Our target is the bacterial large ribosomal subunit protein uL29: MKEIKDLNLKELKKLNDLDEKALKAELSTSAKNLYVLSMKKEVGELKQTHLIKALRRYIAQVKTVANSKGLNIG

We start from this antibody Fv: VH: EVQLVESGGGLVQPGGSLRLSCAASGFTLSNYSIHWVRQAPGKGLEWVAEFSQYLDAAYYADSVKGRFTISADTSKNTAYLQMNSLRAEDTAVYYCAREDDSDDSSGDYFFFAYWGQGTLVTVSS VL: DIQMTQSPSSLSASVGDRVTITCRASQSVASVLAWYQQKPGKAPKLLIYSASNLQSGVPSRFSGSRSGTDFTLTISSLQPEDFATYYCQQNLFRPLTFGQGTKVEIK

The predicted pose of the binder on its target:
Amino acid sequence: MKEIKDLNLKELKKLNDLDEKALKAELSTSAKNLYVLSMKKEVGELKQTHLIKALRRYIAQVKTVANSKGLNIG
Amino acid sequence: EVQLVESGGGLVQPGGSLRLSCAASGFTLSNYSIHWVRQAPGKGLEWVAEFSQYLDAAYYADSVKGRFTISADTSKNTAYLQMNSLRAEDTAVYYCAREDDSDDSSGDYFFFAYWGQGTLVTVSS
Amino acid sequence: DIQMTQSPSSLSASVGDRVTITCRASQSVASVLAWYQQKPGKAPKLLIYSASNLQSGVPSRFSGSRSGTDFTLTISSLQPEDFATYYCQQNLFRPLTFGQGTKVEIK
């Protein structure tokens, strides 16, 4: 994970178009990325610490969209 | 101590341009999203723009999109709002604000704990 | 866009009164909602973040709560320094949006 654009974060309009399978995939991918970046931060190897904040907000966005659709994705 | 200081406000005619500055001290600008929020006289707060060095992206309210450009100069620790094609309805006090979140990842905490004092932009003939 | 509908737009109250201000989001914003106090000629001041968390240095008479898309700010015993305008704000989705404000005036 080298740059913020590599995270492929989607805006609300696009998230609203995703089905359950796609929303689950977004959550799973973002959670894995957050875990990896968090571990790098703890050992002092993360240069782009701002990515952690961006991912936390994105995960909250994905969960909120899923909940508004009545989906339980994790 | 964390401080944000806006400057560059003034009187300008419709169709004119103005550049606002938000000088940050006590923190490194590139570690935070900086927002511009405006308040027309006697009116409520309106979000205008965000510069996220986290996302390497700028975001705008529809009312200003295409006319305003947000940027930052990390060597000066300063954010800017370039305002072009100004209209009377752009008359407002313009605040810059730092977006904060919780230091622990226990929740989705995004809020503006630090604001500048504001700078007045008046657009009138 | 997410609309934040704040009510009432103004209210009159006496020192010592319990004051309740509500804010409804047009769709879920989870708990990513802040409350601000603003006095004339001053920048907004953060009171509550994440719907219910009290900002450091804010008196405990202020509290916030969430029920679905409805959010409430409560001042348990109004003090003279609490006469101000209050705003809610969602900060989960762009564009970020504020409620229209509630002016709390002395009776």

The site is mostly helical. His50, Lys53 and Arg57 form a polar, basic stretch, while Leu12, Ala60, Gln61, Thr64 and Val65 offer an uncharged surface. Antibody residues always carry VH or VL and are numbered sequentially along each chain; unlabelled residues are the target's. Every structure and binding effect here is a computational prediction, not a measurement.

At the outset, VH Tyr54 meets His50, VH Leu55 touches Ile4, and VH Glu99 and VH Phe110 engage Arg57. VL Leu92 and VL Phe93 cover the uncharged surface. Each mutant is made from the running best and compared with it.

As a result of VH L55M with VL L92D, predicted affinity falls. The mutant has no reliable pose, so we can reason only from the old contacts. VL Leu92 lies against Ala60, Gln61 and Thr64, where a carboxylate would probably be poorly solvated, though changing the Ile4 contact may also contribute.

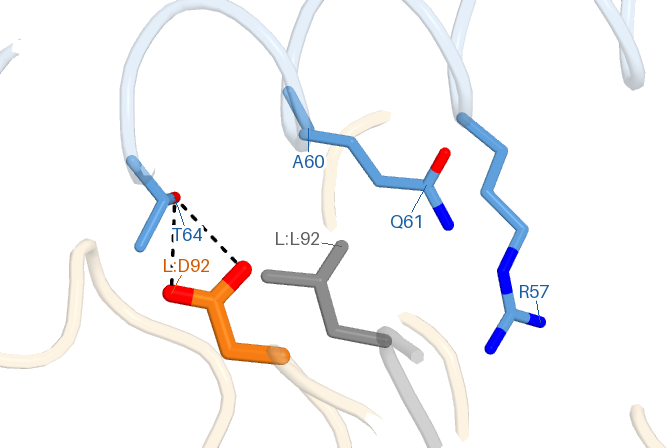
VL L92D beside Arg57, Ala60, Gln61 and Thr64, with the old side chain gray, the new one orange and the target blue. Throughout, dashed lines are the polar contacts of just the one model drawn; the discussion ignores those that don't recur across predictions.

The thing to know about VH S52V/Y109R is that it greatly strengthens the predicted interaction. Neither original residue holds a steady contact, nor does VH Val52, but VH Arg109 makes a backbone hydrogen bond to Lys53. VH Glu99 gains a salt bridge to Lys53, and VH Asn31 and VH Tyr32 reach His50. The benefit may come from how the loops settle, and we carry both mutations forward.

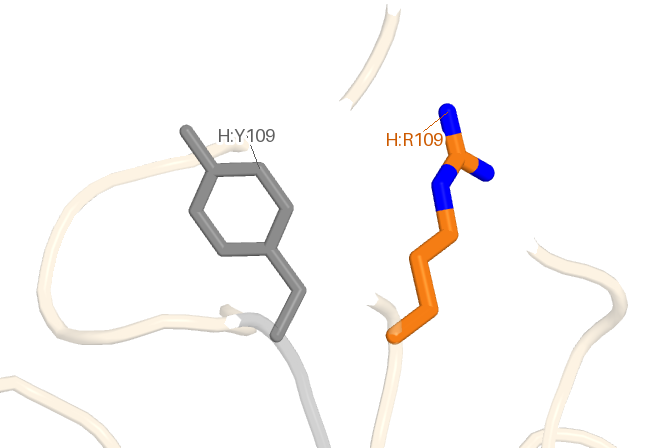
VH Y109R, with no target residue near enough to draw.

By the model's reckoning, VH N31L/D100E/F110D binds far more weakly than the running best. No dependable complex emerges. The original residues hydrogen-bond through the backbone to His50 and Lys53, and the VH Phe110 ring rests against Lys53 and Arg57. Those side chains have long hydrocarbon stems, which a ring can cover and aspartate cannot.

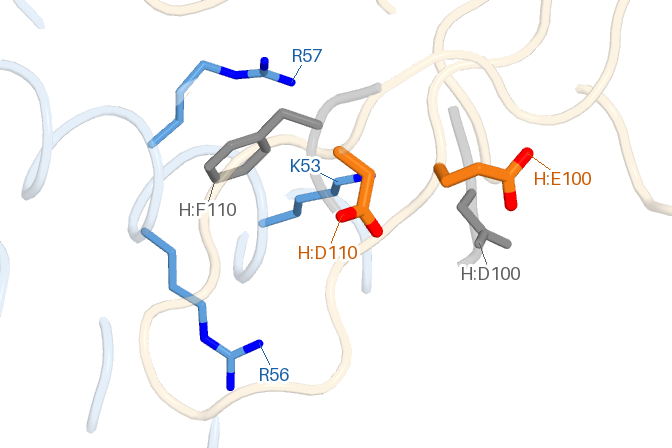
VH F110D and D100E, laid onto the earlier pose near Lys53, Arg56 and Arg57.

Modelled with the target, VH D108E/F110L appears a much weaker binder. Its placement is uncertain. Glutamate keeps the charge that pairs VH Asp108 with Arg56 but changes its reach, and leucine lacks the flat ring. Either could be responsible.

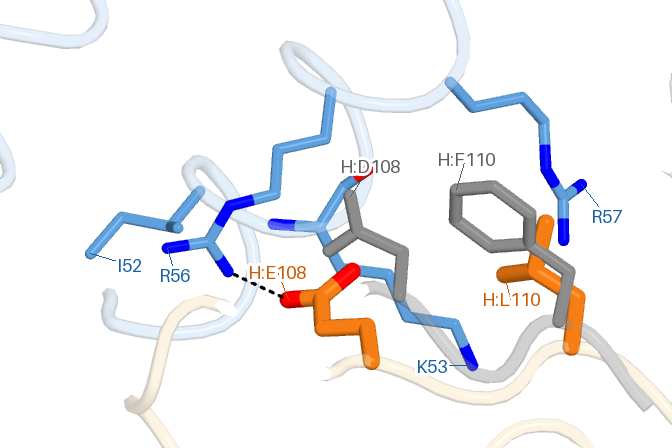
VH F110L and D108E near Ile52, Lys53, Arg56 and Arg57.

VL S28T/V29F leaves the antibody a far weaker predicted binder. Both positions originally just graze Thr64. VL Phe29 now presses against it and VL Thr28 also brushes Asn67, but VH Asn31 and VH Tyr32 lose His50, and VH Tyr54 loses Leu51. Despite some gains elsewhere, bulk at one edge may disturb the other.

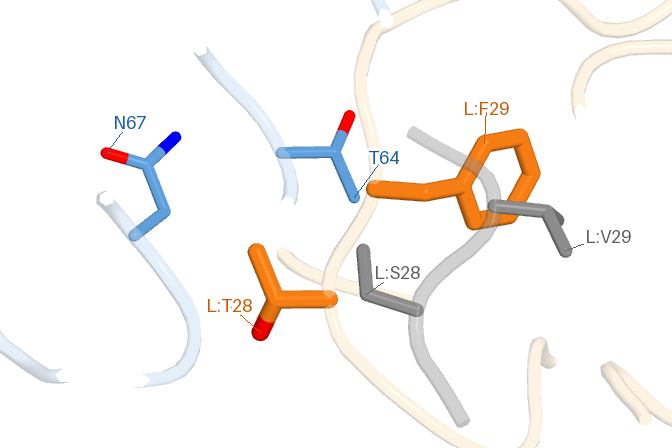
VL S28T and V29F beside Thr64 and Asn67.

As for VH Y32H/S102Q, the antibody is expected to bind about as well as before. The new side chains give up the His50 contact and a faint touch on Lys53, and VH Asn31 loses its hydrogen bond. These contacts seem dispensable, and the running best stays.

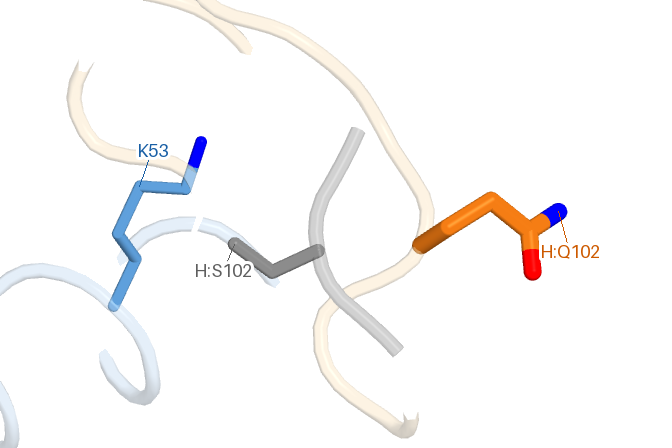
VH S102Q near Lys53.

With VH N31S/F110L and VL A30E, predicted affinity drops sharply. The model cannot settle on a pose. Leucine again replaces the ring against Lys53 and Arg57, but the mutant also alters a His50 partner and brings charge near Thr64, so the blame is unresolved.

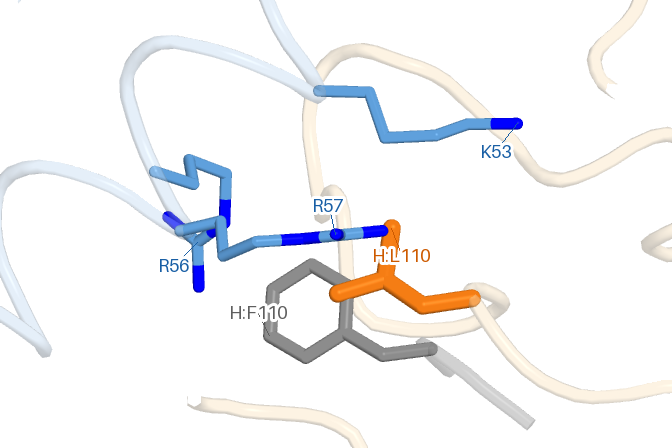
VH F110L near Lys53, Arg56 and Arg57.

What VH F110I with VL A30K does is greatly weaken the computed interaction. There is no trustworthy structure to inspect. Branched isoleucine may be a poor substitute for an aromatic face, and lysine replaces a small residue near Thr64 with positive charge, against an already basic target.

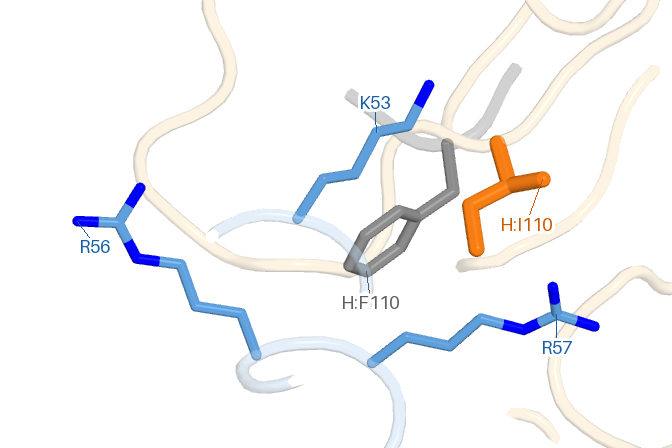
VH F110I near Lys53, Arg56 and Arg57.

The model makes VH Y32I with VL A30P/F93N a far weaker binder than the running best. Its pose is unresolved. VL Phe93 normally spans Leu12, Gln61, Thr64 and Val65, a largely nonpolar patch that small, polar asparagine would struggle to cover. Proline may also distort its loop, and the VH ring at His50 is gone.

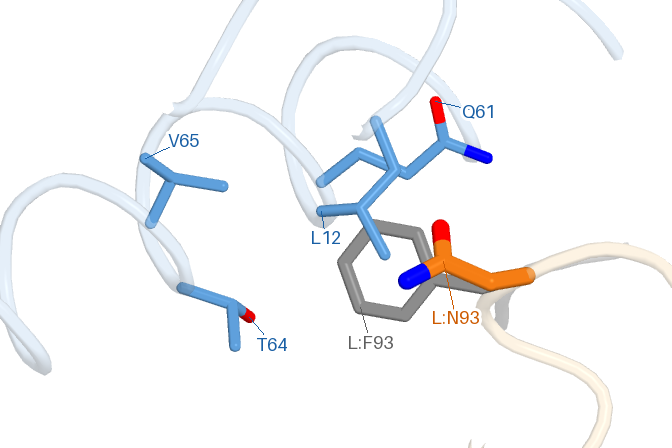
VL F93N, laid onto the earlier pose near Leu12, Gln61, Thr64 and Val65.

In the modelling, VL L92M/F93Y looks a much weaker binder. Both mutations are conservative, yet no convincing complex forms. Methionine changes the shape against Ala60, and tyrosine adds a hydroxyl near Leu12 and Val65. We might infer a snug fit here, with little room for change.

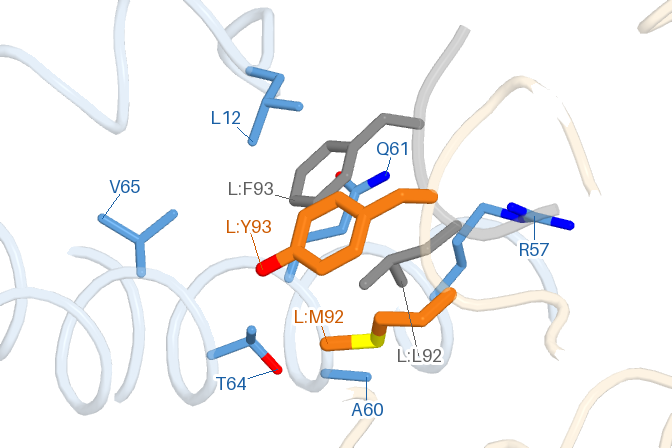
VL L92M and F93Y near Leu12, Arg57, Ala60, Gln61, Thr64 and Val65.

VH F110D with VL F93L leaves predicted binding far weaker. We get no reliable arrangement. This mutant removes both the ring against Lys53 and Arg57 and the ring against Leu12 and Val65, and an acid offered to the basic stretch does not appear to compensate.

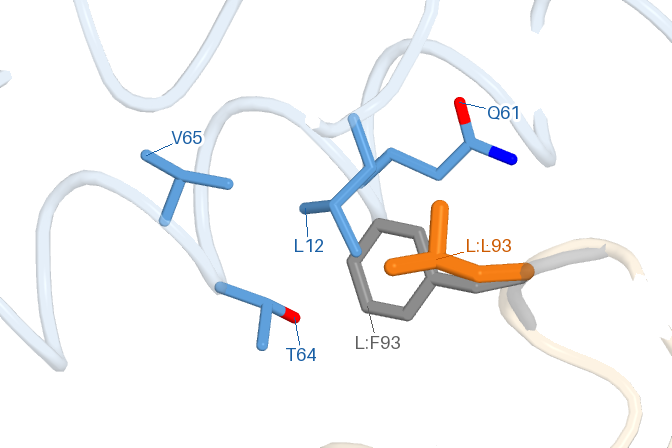
VL F93L, laid onto the earlier pose near Leu12, Gln61, Thr64 and Val65.

For VH R109N/F110W, predicted binding ends up about the same. VH Asn109 keeps the backbone hydrogen bond to Lys53, so that bond does not need arginine. VH Trp110 retains Lys53 and Arg57, adds Arg56 and hydrogen-bonds to the Lys53 backbone, though VH Leu55 loses Ile4. This suggests that an aromatic face is what matters at VH 110. We keep the running best.

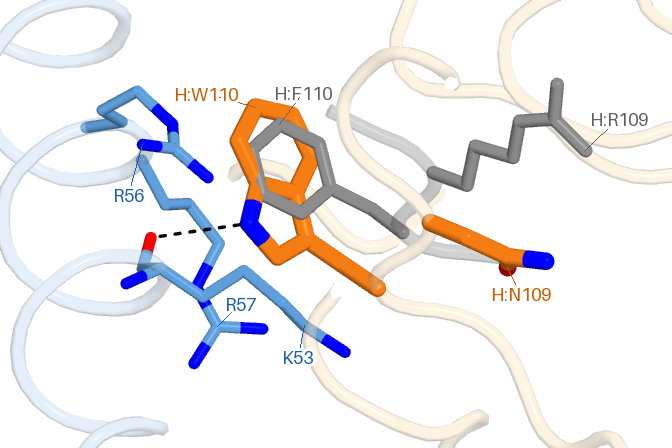
VH F110W and R109N near Lys53, Arg56 and Arg57.

As a result of VH Y32D/Y54R, some predicted affinity is lost. The pose shifts, and VH Asp32 no longer holds His50. VH Arg54 still touches His50 and hydrogen-bonds to the Lys47 backbone, but lacks tyrosine's contacts with Gln48 and Leu51. Since VH Y32H was tolerated, the latter mutation is a plausible cause, though unproven.

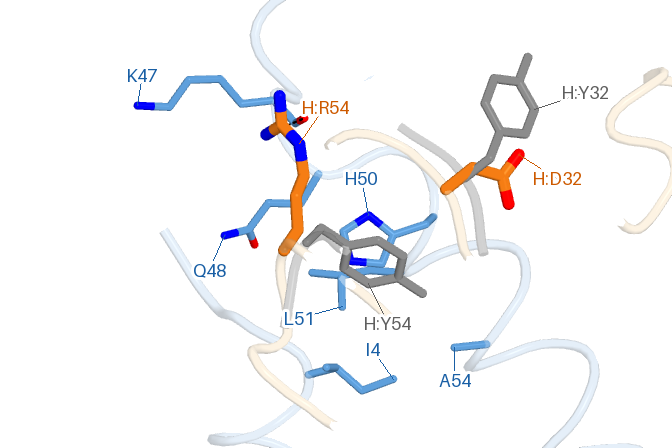
VH Y54R and Y32D near Ile4, Lys47, Gln48, His50, Leu51 and Ala54.

The thing about VH A57S with VL V32Y/N91D is that it strengthens the predicted interaction. VL Tyr32 reaches Ala60, where valine had no steady contact, and VH Ser57 now brushes Ile4. VL Asp91 keeps the backbone hydrogen bond to Arg57 and puts negative charge nearby. The pose shifts, bringing VH Asp104 onto Lys41, while VH Tyr32 loses His50. Added coverage and charge complementarity may both help, and all three mutations go forward.

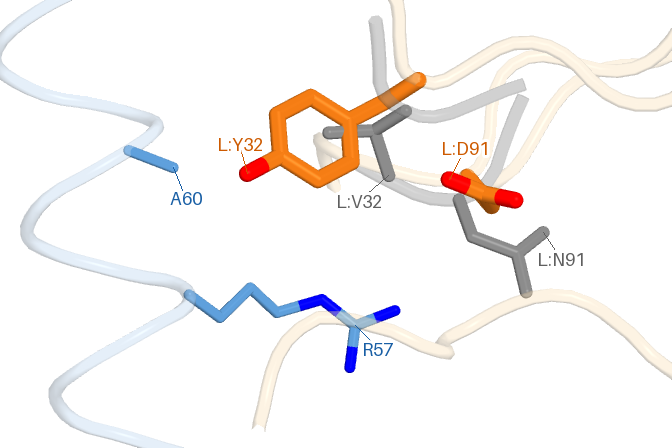
VL N91D and V32Y beside Arg57 and Ala60.

By the model's reckoning, VH S30N/S105G with VL L92V binds far more weakly than the running best. Shorter VL Val92 keeps Ala60 and Gln61 but misses Thr64. VH Asn30 loses serine's backbone hydrogen bond to His50, and VH Asp104 loses its backbone bond and close contact with Lys41. A new backbone bond from VH Gly105 to Arg56 apparently cannot offset this.

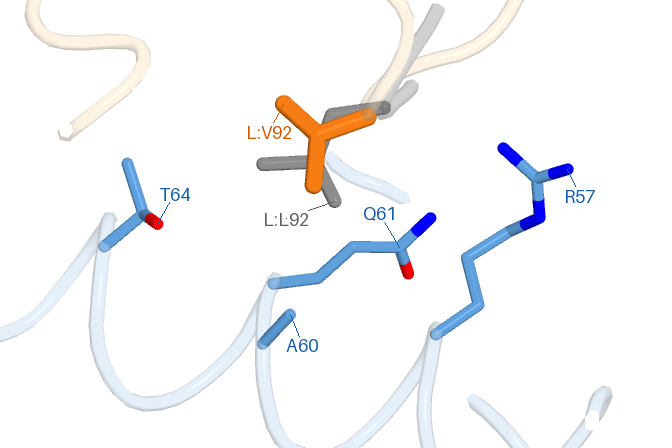
VL L92V near Arg57, Ala60, Gln61 and Thr64.

Modelled against the target, VH L55I with VL Y32D seems a much weaker binder. The pose is too uncertain to read. Isoleucine moves the branch point of the side chain touching Ile4 and His50, and aspartate replaces the ring over Ala60 with a charge that alanine cannot satisfy.

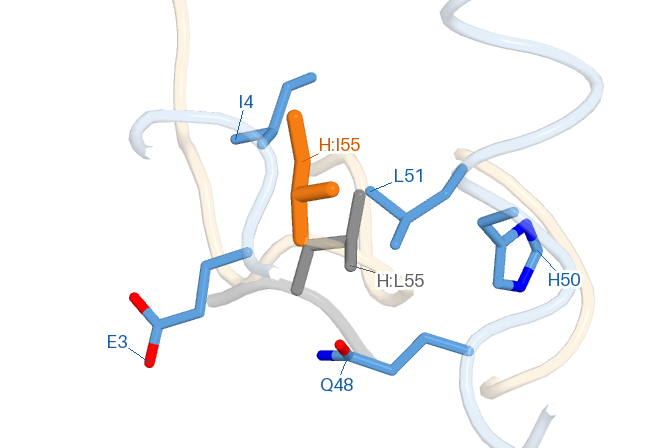
VH L55I, laid onto the earlier pose near Glu3, Ile4, Gln48, His50 and Leu51.

VH L55A/D103Y/D104P leaves the antibody a far weaker predicted binder. No credible pose is found. VH Asp104 touches Thr49 and holds Lys41 by a salt bridge and a backbone hydrogen bond, whereas proline has neither charge nor backbone NH. The mutant also trims the Ile4 contact and removes an acid near Lys53.

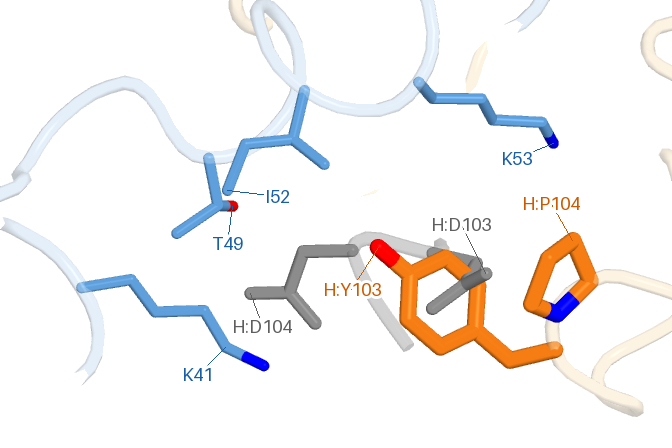
VH D103Y and D104P, laid onto the earlier pose near Lys41, Thr49, Ile52 and Lys53.

As for VH L55P/E99R with VL Y32N, the antibody is predicted to bind far worse. Its position on the target is undetermined. VH Glu99 forms salt bridges with Lys53 and Arg57, so arginine would probably turn attraction into repulsion. The side chains covering Ile4 and Ala60 disappear too.

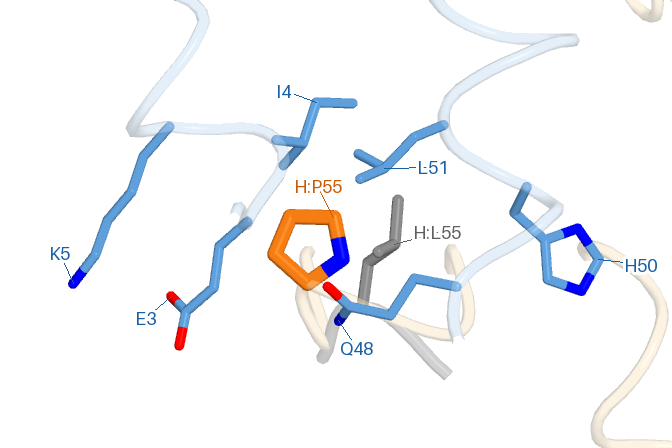
VH L55P, laid onto the earlier pose near Glu3, Ile4, Lys5, Gln48, His50 and Leu51.

The best design overall combines VH S52V/A57S/Y109R with VL V32Y/N91D. It is predicted to bind far better than the start, with a confidently modelled interface: VH: EVQLVESGGGLVQPGGSLRLSCAASGFTLSNYSIHWVRQAPGKGLEWVAEFVQYLDSAYYADSVKGRFTISADTSKNTAYLQMNSLRAEDTAVYYCAREDDSDDSSGDRFFFAYWGQGTLVTVSS VL: DIQMTQSPSSLSASVGDRVTITCRASQSVASYLAWYQQKPGKAPKLLIYSASNLQSGVPSRFSGSRSGTDFTLTISSLQPEDFATYYCQQDLFRPLTFGQGTKVEIK

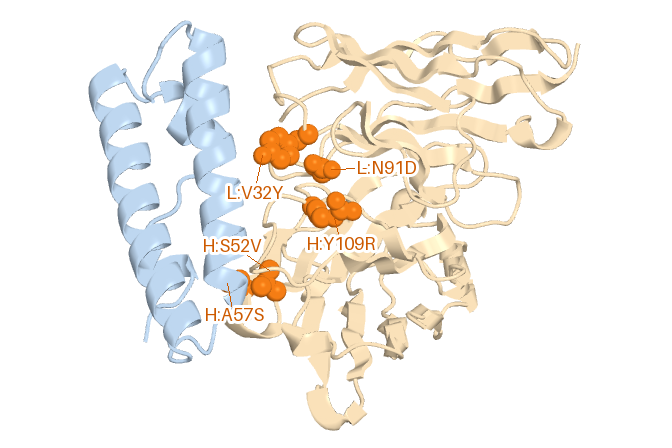
The final complex, with the target pale blue, the binder pale orange and the changed side chains as orange spheres.

So what does this target want? Every mutant changes several residues, so these preferences are inferences. Along the basic stretch, the predictions favor acids and an aromatic face: VH Glu99 for Lys53 and Arg57, VH Asp104 for Lys41, VL Asp91 near Arg57, and phenylalanine or tryptophan at VH 110. On the uncharged surface they favor closely fitted hydrophobic side chains, namely VL Leu92 and VL Phe93, with VL Tyr32 over Ala60. Around His50 and Ile4 they favor VH Tyr54 and VH Leu55.

They argue against a nonaromatic residue at VH 110, reversed charge at VH 99, added bulk at VL 29, and charge against the uncharged surface. At VL 92 and 93, even conservative mutations look best avoided.